Side-chain swaps in a nanobody modelled against a fungal EthD domain-containing protein

The target was an EthD domain-containing protein from Crucibulum laeve.

Target sequence: MPTTIIVLFKRRPGITNEEFINGCNTAVPQFQSMGVFNQGKITRFNKFHVSLEQAKQLSSLKPDVAASSFDAMVELEVNSIQEFIGNFDQSEYLEKVAGAQQKLIDPSSLQVMIGGYDVKFP

Starting nanobody, numbered sequentially along the chain: QVQLVETGGGLVQAGGSLRLSCAASGRTFSKYNMAWFRQAPGTEREFVALIYSKGSTFYADSVKGRFVISRDNDKNMAYLQMNSLKSEDTAIYYCGAAKPGFFVNLTSVRAYDYWGQGTQVTVSS

In silico complex, binder last:
């Protein structure tokens, strides 16, 4: 069964939601250029951003639902955690991704969930 | 391998200042994220300040505006300038080094691969 890695995080204090979303969108091609993608070690990659408008709509319809404080989620599907970790190049990460991560993401907010999808409805 | 040695601790009156230094051995210092943590008796080691390999910084709320972290990659040094010290800042201060990583919460002690032995800071009232 493939493994899904979910990373949850908040934007850095002092940047706007627009700056955060734009910065993340600029970083995606750089992240996707890493060897773990080219070697097929990541089989699916999704980026989720919280919509303040849709969260407000939900809050109006269901005020008892508690929304989380996270701003975004990155989802990676891998066939092998060992192969993904073993092919993750630290120098490539520093060159391509680290600058964006440190400018955009609150490091204290990072949380990781690891598991698998049990698909019930296409 | 990286070895870390902290210096600059001591006794200081409240409102005073100290500058801590962290000397690192190893060829790859410029690639490491560096941080200061502190530990008072009976507590867990707590995050103080982070400086990324590329120079961006992040601070615990309790020290923001009073402490400044910096680094000198040519000298393999990290520094913590501590101003407006309070008795609550009394602790052993530890320098930590972490390899770069995408999924790492750098405010957590678990993120750090190497630690110094610590230096005592005591703030008297």
């Amino acid at each position: 069964m493939p493994t899904t890695i979910i990373v949850l995080f908040k934007r850095r204090p002092g940047i706007t939601n627009e700056e955060f979303i734009n910065g993340c969108n600029t970083a995606v091609p750089q992240f996707q250029s890493m060897g773990v993608f080219n070697q097929g070690k990541i089989t699916r990659f999704n980026k989720f951003h919280v919509s303040l408008e849709q969260a407000k709509q939900l809050s109006s319809l269901k005020p008892d639902v508690a929304a989380s404080s996270f701003d975004a989620m990155v989802e990676l599907e891998v066939n092998s955690i060992q192969e993904f970790i073993g092919n993750f190049d630290q120098s490539e990460y520093l060159e391509k991704v680290a600058g964006a991560q440190q400018k955009l993401i609150d490091p204290s907010s990072l949380q990781v969930m690891i598991g698998g999808y049990d698909v019930k409805f296409p | 391998q990286v070895q870390l040695v902290e210096t600059g601790g001591g006794l200081v009156q409240a409102g005073g200042s100290l500058r801590l230094s962290c000397a690192a051995s190893g060829r790859t210092f410029s690639k490491y994220n560096m941080a200061w943590f502190r530990q008072a008796p009976g507590t867990e080691r707590e995050f103080v300040a982070l400086i990324y390999s590329k120079g961006s910084t992040f601070y615990a709320d309790s020290v923001k505006g009073r402490f400044v972290i910096s680094r000198d990659n040519d000298k393999n040094m990290a520094y913590l300038q501590m101003n407006s010290l309070k008795s609550e800042d009394t602790a052993i201060y530890y320098c930590g080094a972490a390899k770069p990583g995408f999924f790492v919460n750098l405010t957590s002690v678990r993120a750090y691969d190497y630690w110094g032995q610590g230096t005592q800071v005591t703030v008297s009232s």

All structures and outcomes described here were computed, and none was verified by experiment.

The first candidate was P100I/G101V/T107S, in CDR3. Pro100 had rested on the target's Tyr93 and Leu94, Gly101 had hydrogen-bonded through its backbone to Tyr93, and Thr107 had touched the target's Pro107 and Ser108. The combination was predicted to be strongly affinity-reducing. Ile100 kept proline's partners, but Val101 lost the hydrogen bond and Ser107 touched only Ser108. A branched side chain may have fitted poorly where glycine had been.

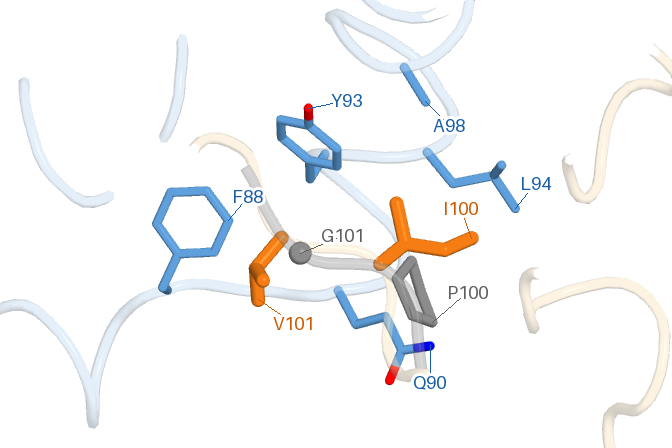
P100I/G101V near the target's Tyr93 and Leu94, with old side chains in gray, new ones in orange and target residues in blue. Here and below, any dashes link polar atoms that lie close in one sampled model; a bond that most other predictions lack is treated as absent in the text.

In F102L/S108K/D113S, only Phe102 had held steady contacts, lying against the target's Phe88, Tyr93 and Val97 with a backbone hydrogen bond to Gln101. Relative to the starting sequence, the modelled interaction was stronger, and this candidate became the parent sequence. Leu102 sat among the target's Phe31, Phe88 and Tyr93, and the bond to Gln101 passed to the binder's Phe103. Leucine may have suited this aromatic pocket better, although the other two swaps could have contributed without touching the target.

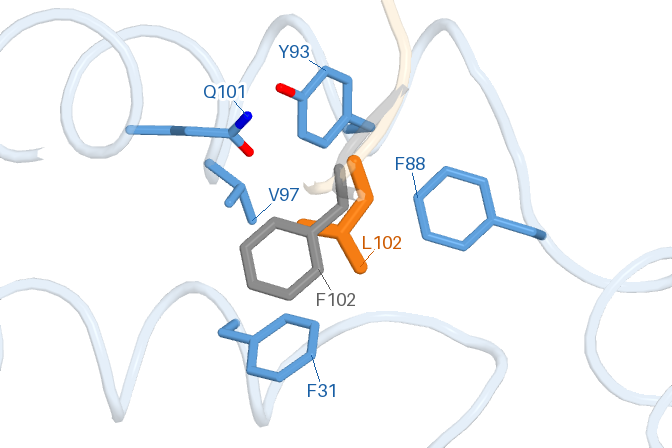
F102L beside the target's Phe31, Phe88 and Tyr93.

Y52D/S56L/P100M altered CDR2 and CDR3. Tyr52 had leaned on the target's Gln102, which Ser56 only grazed, while Pro100 had touched Tyr93 and Leu94 and bonded through its backbone to Gln90. This was a predicted upgrade to binding, and it became the parent sequence. In a shifted pose, Asp52 formed a salt bridge with the target's Arg12 and a hydrogen bond to Gln102. Leu56 covered Arg12, Pro13 and Pro107, and Met100 lay along Gln101 and Gln102. Charge pairing and added nonpolar contact plausibly acted together.

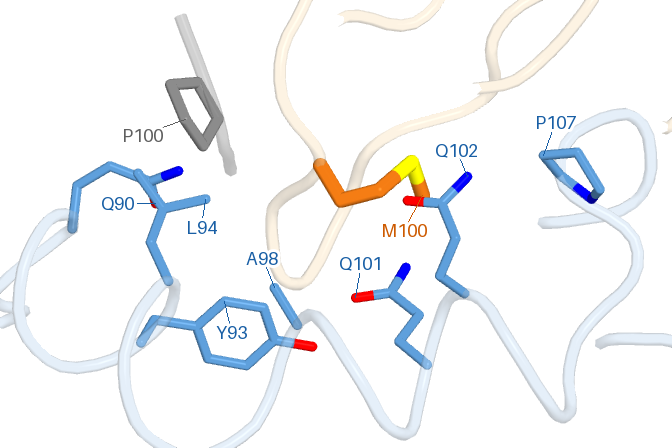
P100M with the target's Gln90, Leu94, Gln101 and Gln102.

N33D/M100P/L102F restored two original residues and changed CDR1, where Asn33 now hydrogen-bonded to the target's Gln102. Met100 had also touched Gln102, and Leu102 had occupied the aromatic pocket. The variant was expected to bind much more weakly than the parent sequence. Phe102 retained leucine's partners, but Asp33 lost the hydrogen bond and Pro100 contacted the target's Leu94 instead of Gln101 and Gln102, suggesting a loosened hold on these glutamines.

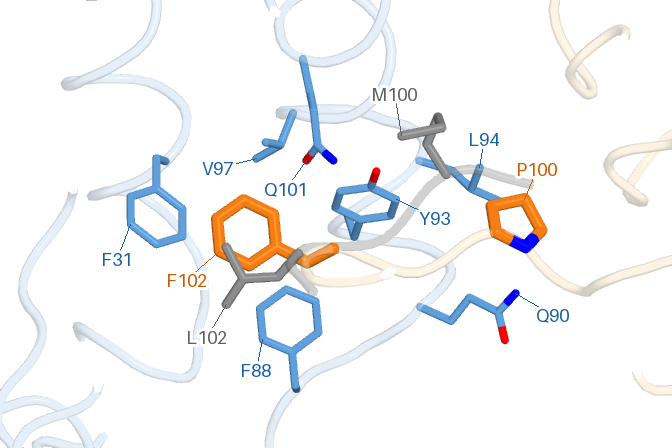
L102F/M100P near the target's Phe31, Phe88, Tyr93 and Leu94.

The next candidate was K99L/N105R/T107S. Lys99 had touched the target's Leu94, Asn105 had hydrogen-bonded to the backbone of Ser108 and Leu110, and Thr107 had rested on Ser108. With these swaps, the binder was predicted to fall far behind the parent sequence. Leu99 still met Leu94, but Arg105 kept only the bond to Ser108, Ser107 scarcely reached the target, and the binder's Asp52 lost its bond to Gln102. Asparagine's short amide probably matched the target's backbone better.

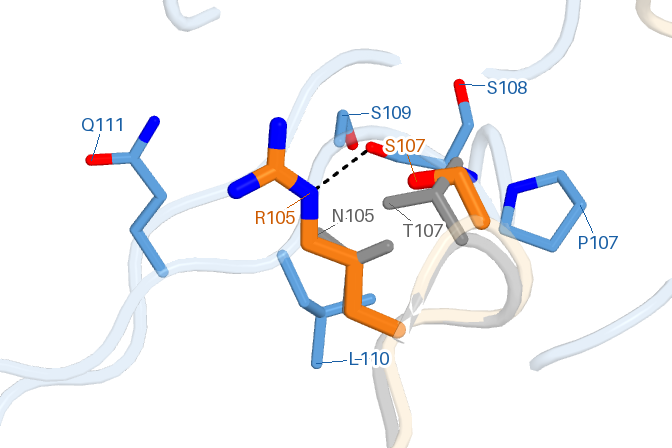
N105R/T107S beside the target's Ser108 and Leu110.

D52N/F58L/N105G replaced the partner of the target's Arg12, a phenylalanine resting on Ser108, and the asparagine bonded to the target's backbone. It was computed to be severely affinity-reducing. No reliable pose emerged, possibly because neutral Asn52 could not form a salt bridge and Gly105 had no side chain for hydrogen bonding.

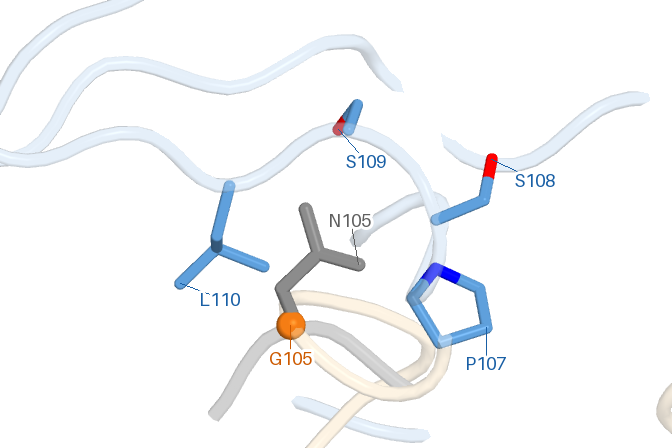
N105G near the target's Ser108 and Leu110, superimposed on the parent pose.

In D52L/F58T/M100Y, the outgoing residues had engaged the target's Arg12, Ser108 and Gln101/Gln102, respectively. The predicted interaction was much weaker than that of the parent sequence. Tyr100 preserved methionine's contacts, but Leu52 merely touched Gln102, Thr58 made only glancing contact, and the binder's Leu56 slipped off Pro13 and Pro107. Losing the salt bridge may have unsettled CDR2 as a whole.

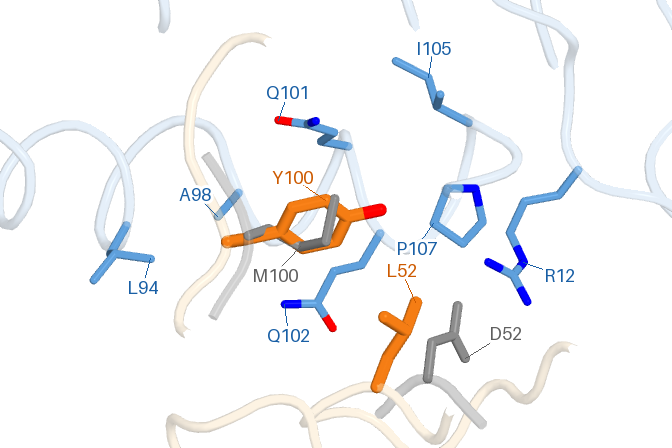
M100Y/D52L with the target's Arg12, Gln101 and Gln102.

M100L/L102K/N105Y changed CDR3 residues that had met the target's Gln101/Gln102, aromatic pocket and Ser108/Leu110 backbone. It amounted to a large downgrade in predicted binding. The binder could not be placed with confidence. Burying a lysine charge among aromatic rings was probably costly, as was losing the amide of Asn105.

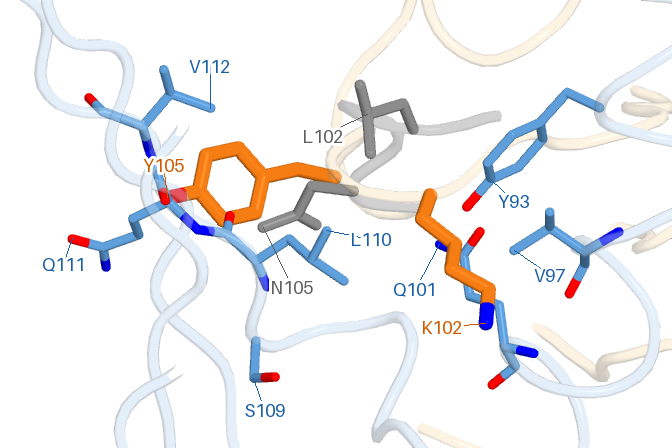
L102K/N105Y overlaid on the parent pose, near the target's Tyr93, Gln101 and Leu110.

In N33G/L50W/F58M, Asn33 had bonded to the target's Gln102, Leu50 had brushed Pro107, and Phe58 had touched Ser108. Much weaker binding was expected of this variant. Its pose was uncertain, but glycine necessarily gave up the side-chain hydrogen bond, and tryptophan may have crowded the target's Pro107.

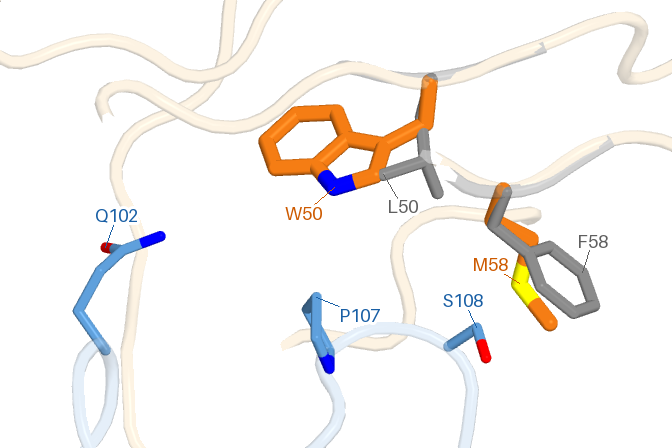
F58M/L50W laid onto the parent pose, beside the target's Pro107 and Ser108.

L56E/M100R/F103D placed charges at three positions. Leu56 had covered the target's Arg12, Pro13 and Pro107, Met100 had lain along its glutamines, and Phe103 had nestled against Ile5, Val7, Phe84 and Val112. Carrying these swaps, the binder was predicted to underperform the parent sequence badly. No dependable complex was obtained. Aspartate seemed especially unsuited to the nonpolar patch that had received Phe103.

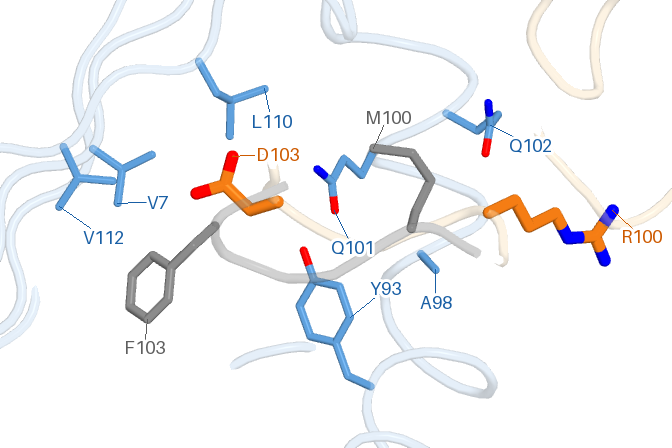
M100R/F103D on the parent pose, near the target's Val7, Gln102 and Val112.

D52N/F58Y/T107W exchanged the aspartate paired with the target's Arg12 and two residues touching Ser108. The prediction classed it as strongly affinity-reducing. The pose was unresolved, so the lost charge could not be separated from possible crowding by Trp107.

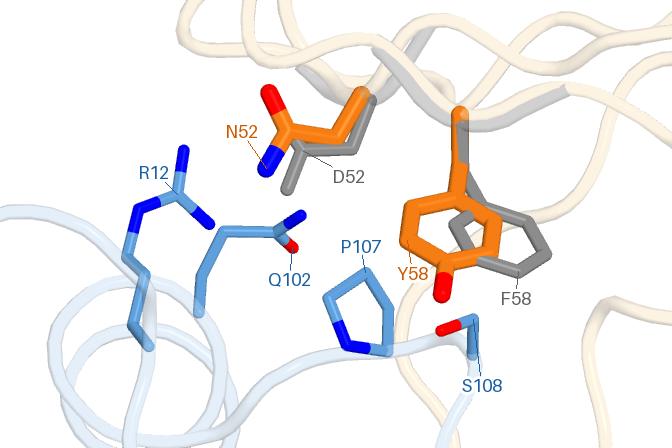
D52N/F58Y near the target's Arg12 and Ser108, superimposed on the parent pose.

D52N/S53W/L102F involved the same aspartate, a serine grazing the target's Gln102, and the leucine in the aromatic pocket. Relative to the parent sequence, it made the modelled interaction far weaker. No convincing placement was found. The missing salt bridge and the two enlarged side chains were all possible causes.

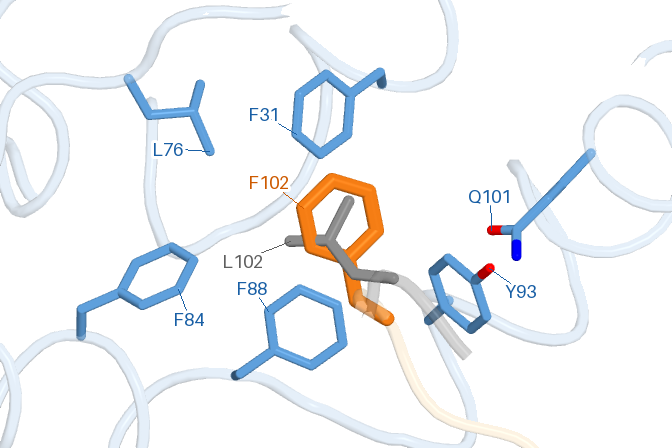
L102F among the target's Phe31, Phe84, Phe88 and Tyr93.

D52A/L102F/L106V again changed the Arg12 partner and the pocket leucine, together with Leu106, which had lain on the target's Pro107 and shared a backbone hydrogen bond with it. This was a major predicted downgrade, with no trustworthy pose. Every replacement of Asp52 so far had accompanied a large loss, which suggested that its charge mattered, although none was tested alone.

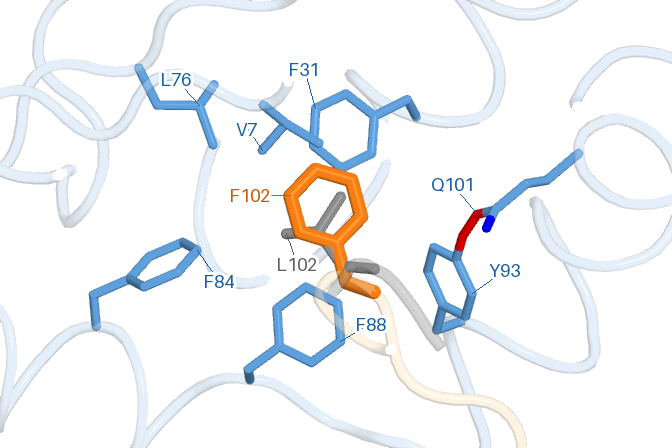
L102F with the target's Phe31, Leu76, Phe88 and Tyr93.

In M100L/F103L/L106Y, the original residues had contacted the target's Gln101/Gln102, nonpolar patch and Pro107, respectively. The variant was expected to bind far less tightly than the parent sequence. Tyr106 kept leucine's contacts, while Leu100 exchanged Gln101 for Ala98 and the binder's Asn33 lost its hydrogen bond. Leu103 reached Val7 and Val112 but neither Ile5 nor Phe84, so it was probably too small to fill the patch.

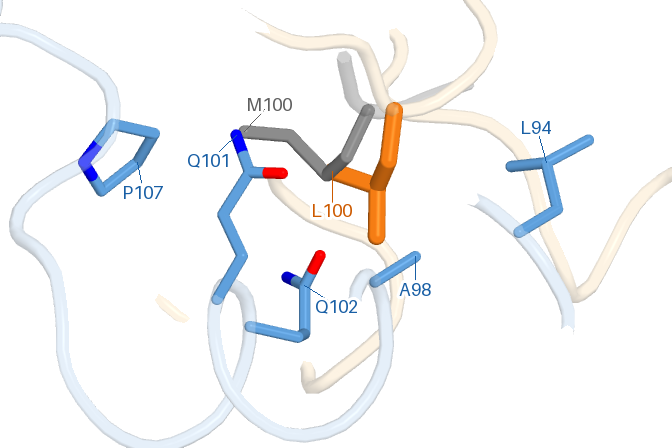
M100L beside the target's Ala98, Gln101 and Gln102.

K54E/F58V/A111S replaced a lysine touching the target's Gln102, the phenylalanine on Ser108, and an alanine without steady contacts. With these swaps, the binder was predicted to outbind the parent sequence, and it took over that role. Val58 still touched Ser108, Ser111 made no stable contact, and Glu54 only skimmed the target's Arg12, Gln102 and Lys103. The contacts did not explain the gain, though a negative charge near two basic residues may have helped.

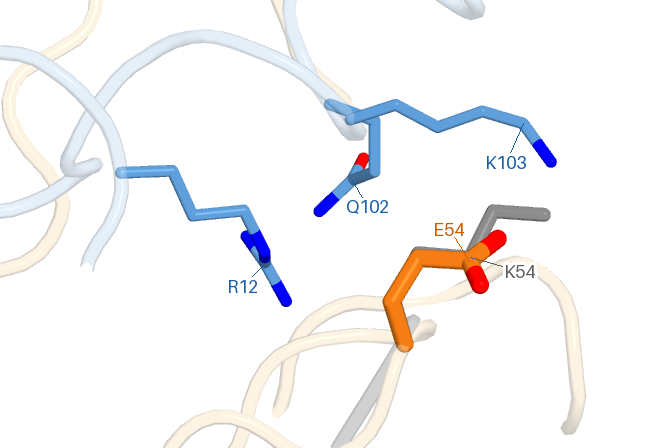
K54E near the target's Arg12, Gln102 and Lys103.

In L50I/F103R/N105W, Leu50 had brushed the target's Pro107, Phe103 had filled the nonpolar patch, and Asn105 had bonded to the Ser108/Leu110 backbone. The swaps were computed to be sharply affinity-reducing. No credible pose resulted. Arginine presumably suited the patch no better than aspartate, and tryptophan was unlikely to reproduce asparagine's paired bonds.

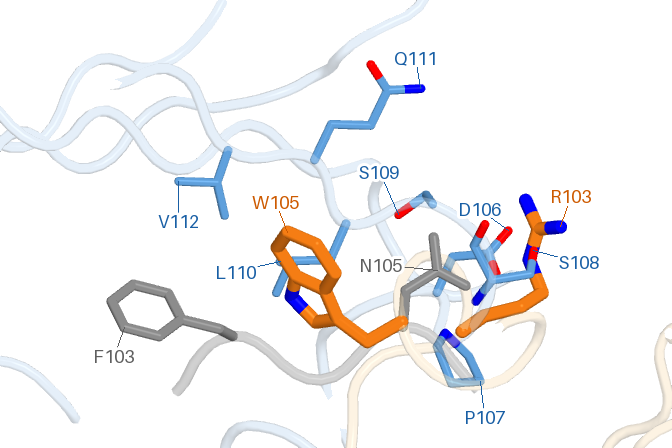
F103R/N105W overlaid on the parent pose, near the target's Ser108, Leu110 and Val112.

L56V/N105D/L106I made conservative changes to two leucines touching the target's Pro107 and to the asparagine bonded to its backbone. The predicted interaction was much weaker than that of the parent sequence. The model could not settle on a pose. Aspartate cannot donate hydrogen bonds to backbone carbonyls as asparagine can, and valine may have been too short to cover the target's Arg12 and Pro13.

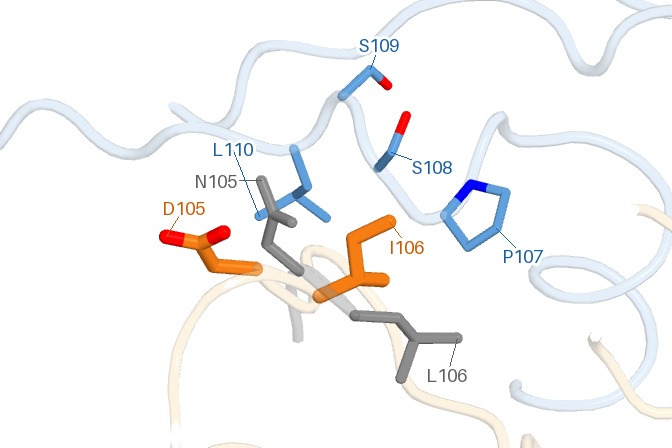
N105D/L106I laid onto the parent pose, along the target's Pro107 to Leu110.

The best design overall combined F102L/S108K/D113S, Y52D/S56L/P100M and K54E/F58V/A111S. It was predicted to bind far better than the starting nanobody, with a confidently modelled interface.

Final sequence: QVQLVETGGGLVQAGGSLRLSCAASGRTFSKYNMAWFRQAPGTEREFVALIDSEGLTVYADSVKGRFVISRDNDKNMAYLQMNSLKSEDTAIYYCGAAKMGLFVNLTKVRSYSYWGQGTQVTVSS

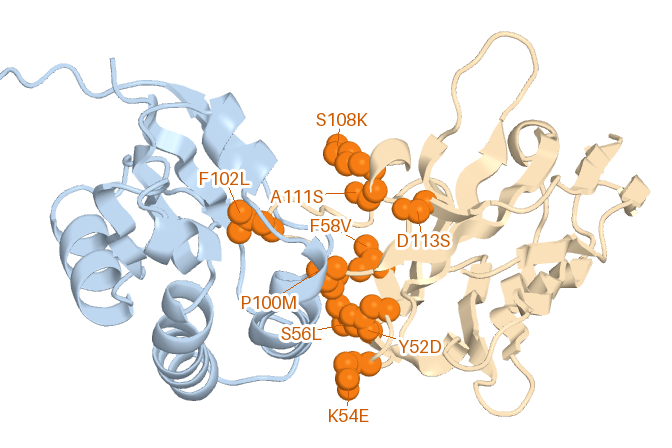
The final complex, with the target in pale blue, the binder in pale orange and side chains differing from the start as orange spheres.

Since swaps were always made in groups, individual preferences remained inferences. The predictions favored two nonpolar anchors in CDR3: Leu102 among the target's Phe31, Phe84, Phe88 and Tyr93, and the larger Phe103 against Ile5, Val7, Phe84 and Val112. Beside them, the binder's Asn105 and Leu106 secured the target's backbone between Pro107 and Leu110, while flexible Met100 and compact Gly101 lay by Gln101. In CDR2, the predictions favored acidic Asp52 opposite the target's Arg12, with Leu56 covering Arg12, Pro13 and Pro107. The binder's Asn33, Asp52 and Ser53 supplied small polar partners for the target's Gln102. The changes to avoid, by these predictions, were charges at binder positions 102 and 103, a smaller side chain at 103, removal of the charge at 52, and loss of the amides at 33 and 105.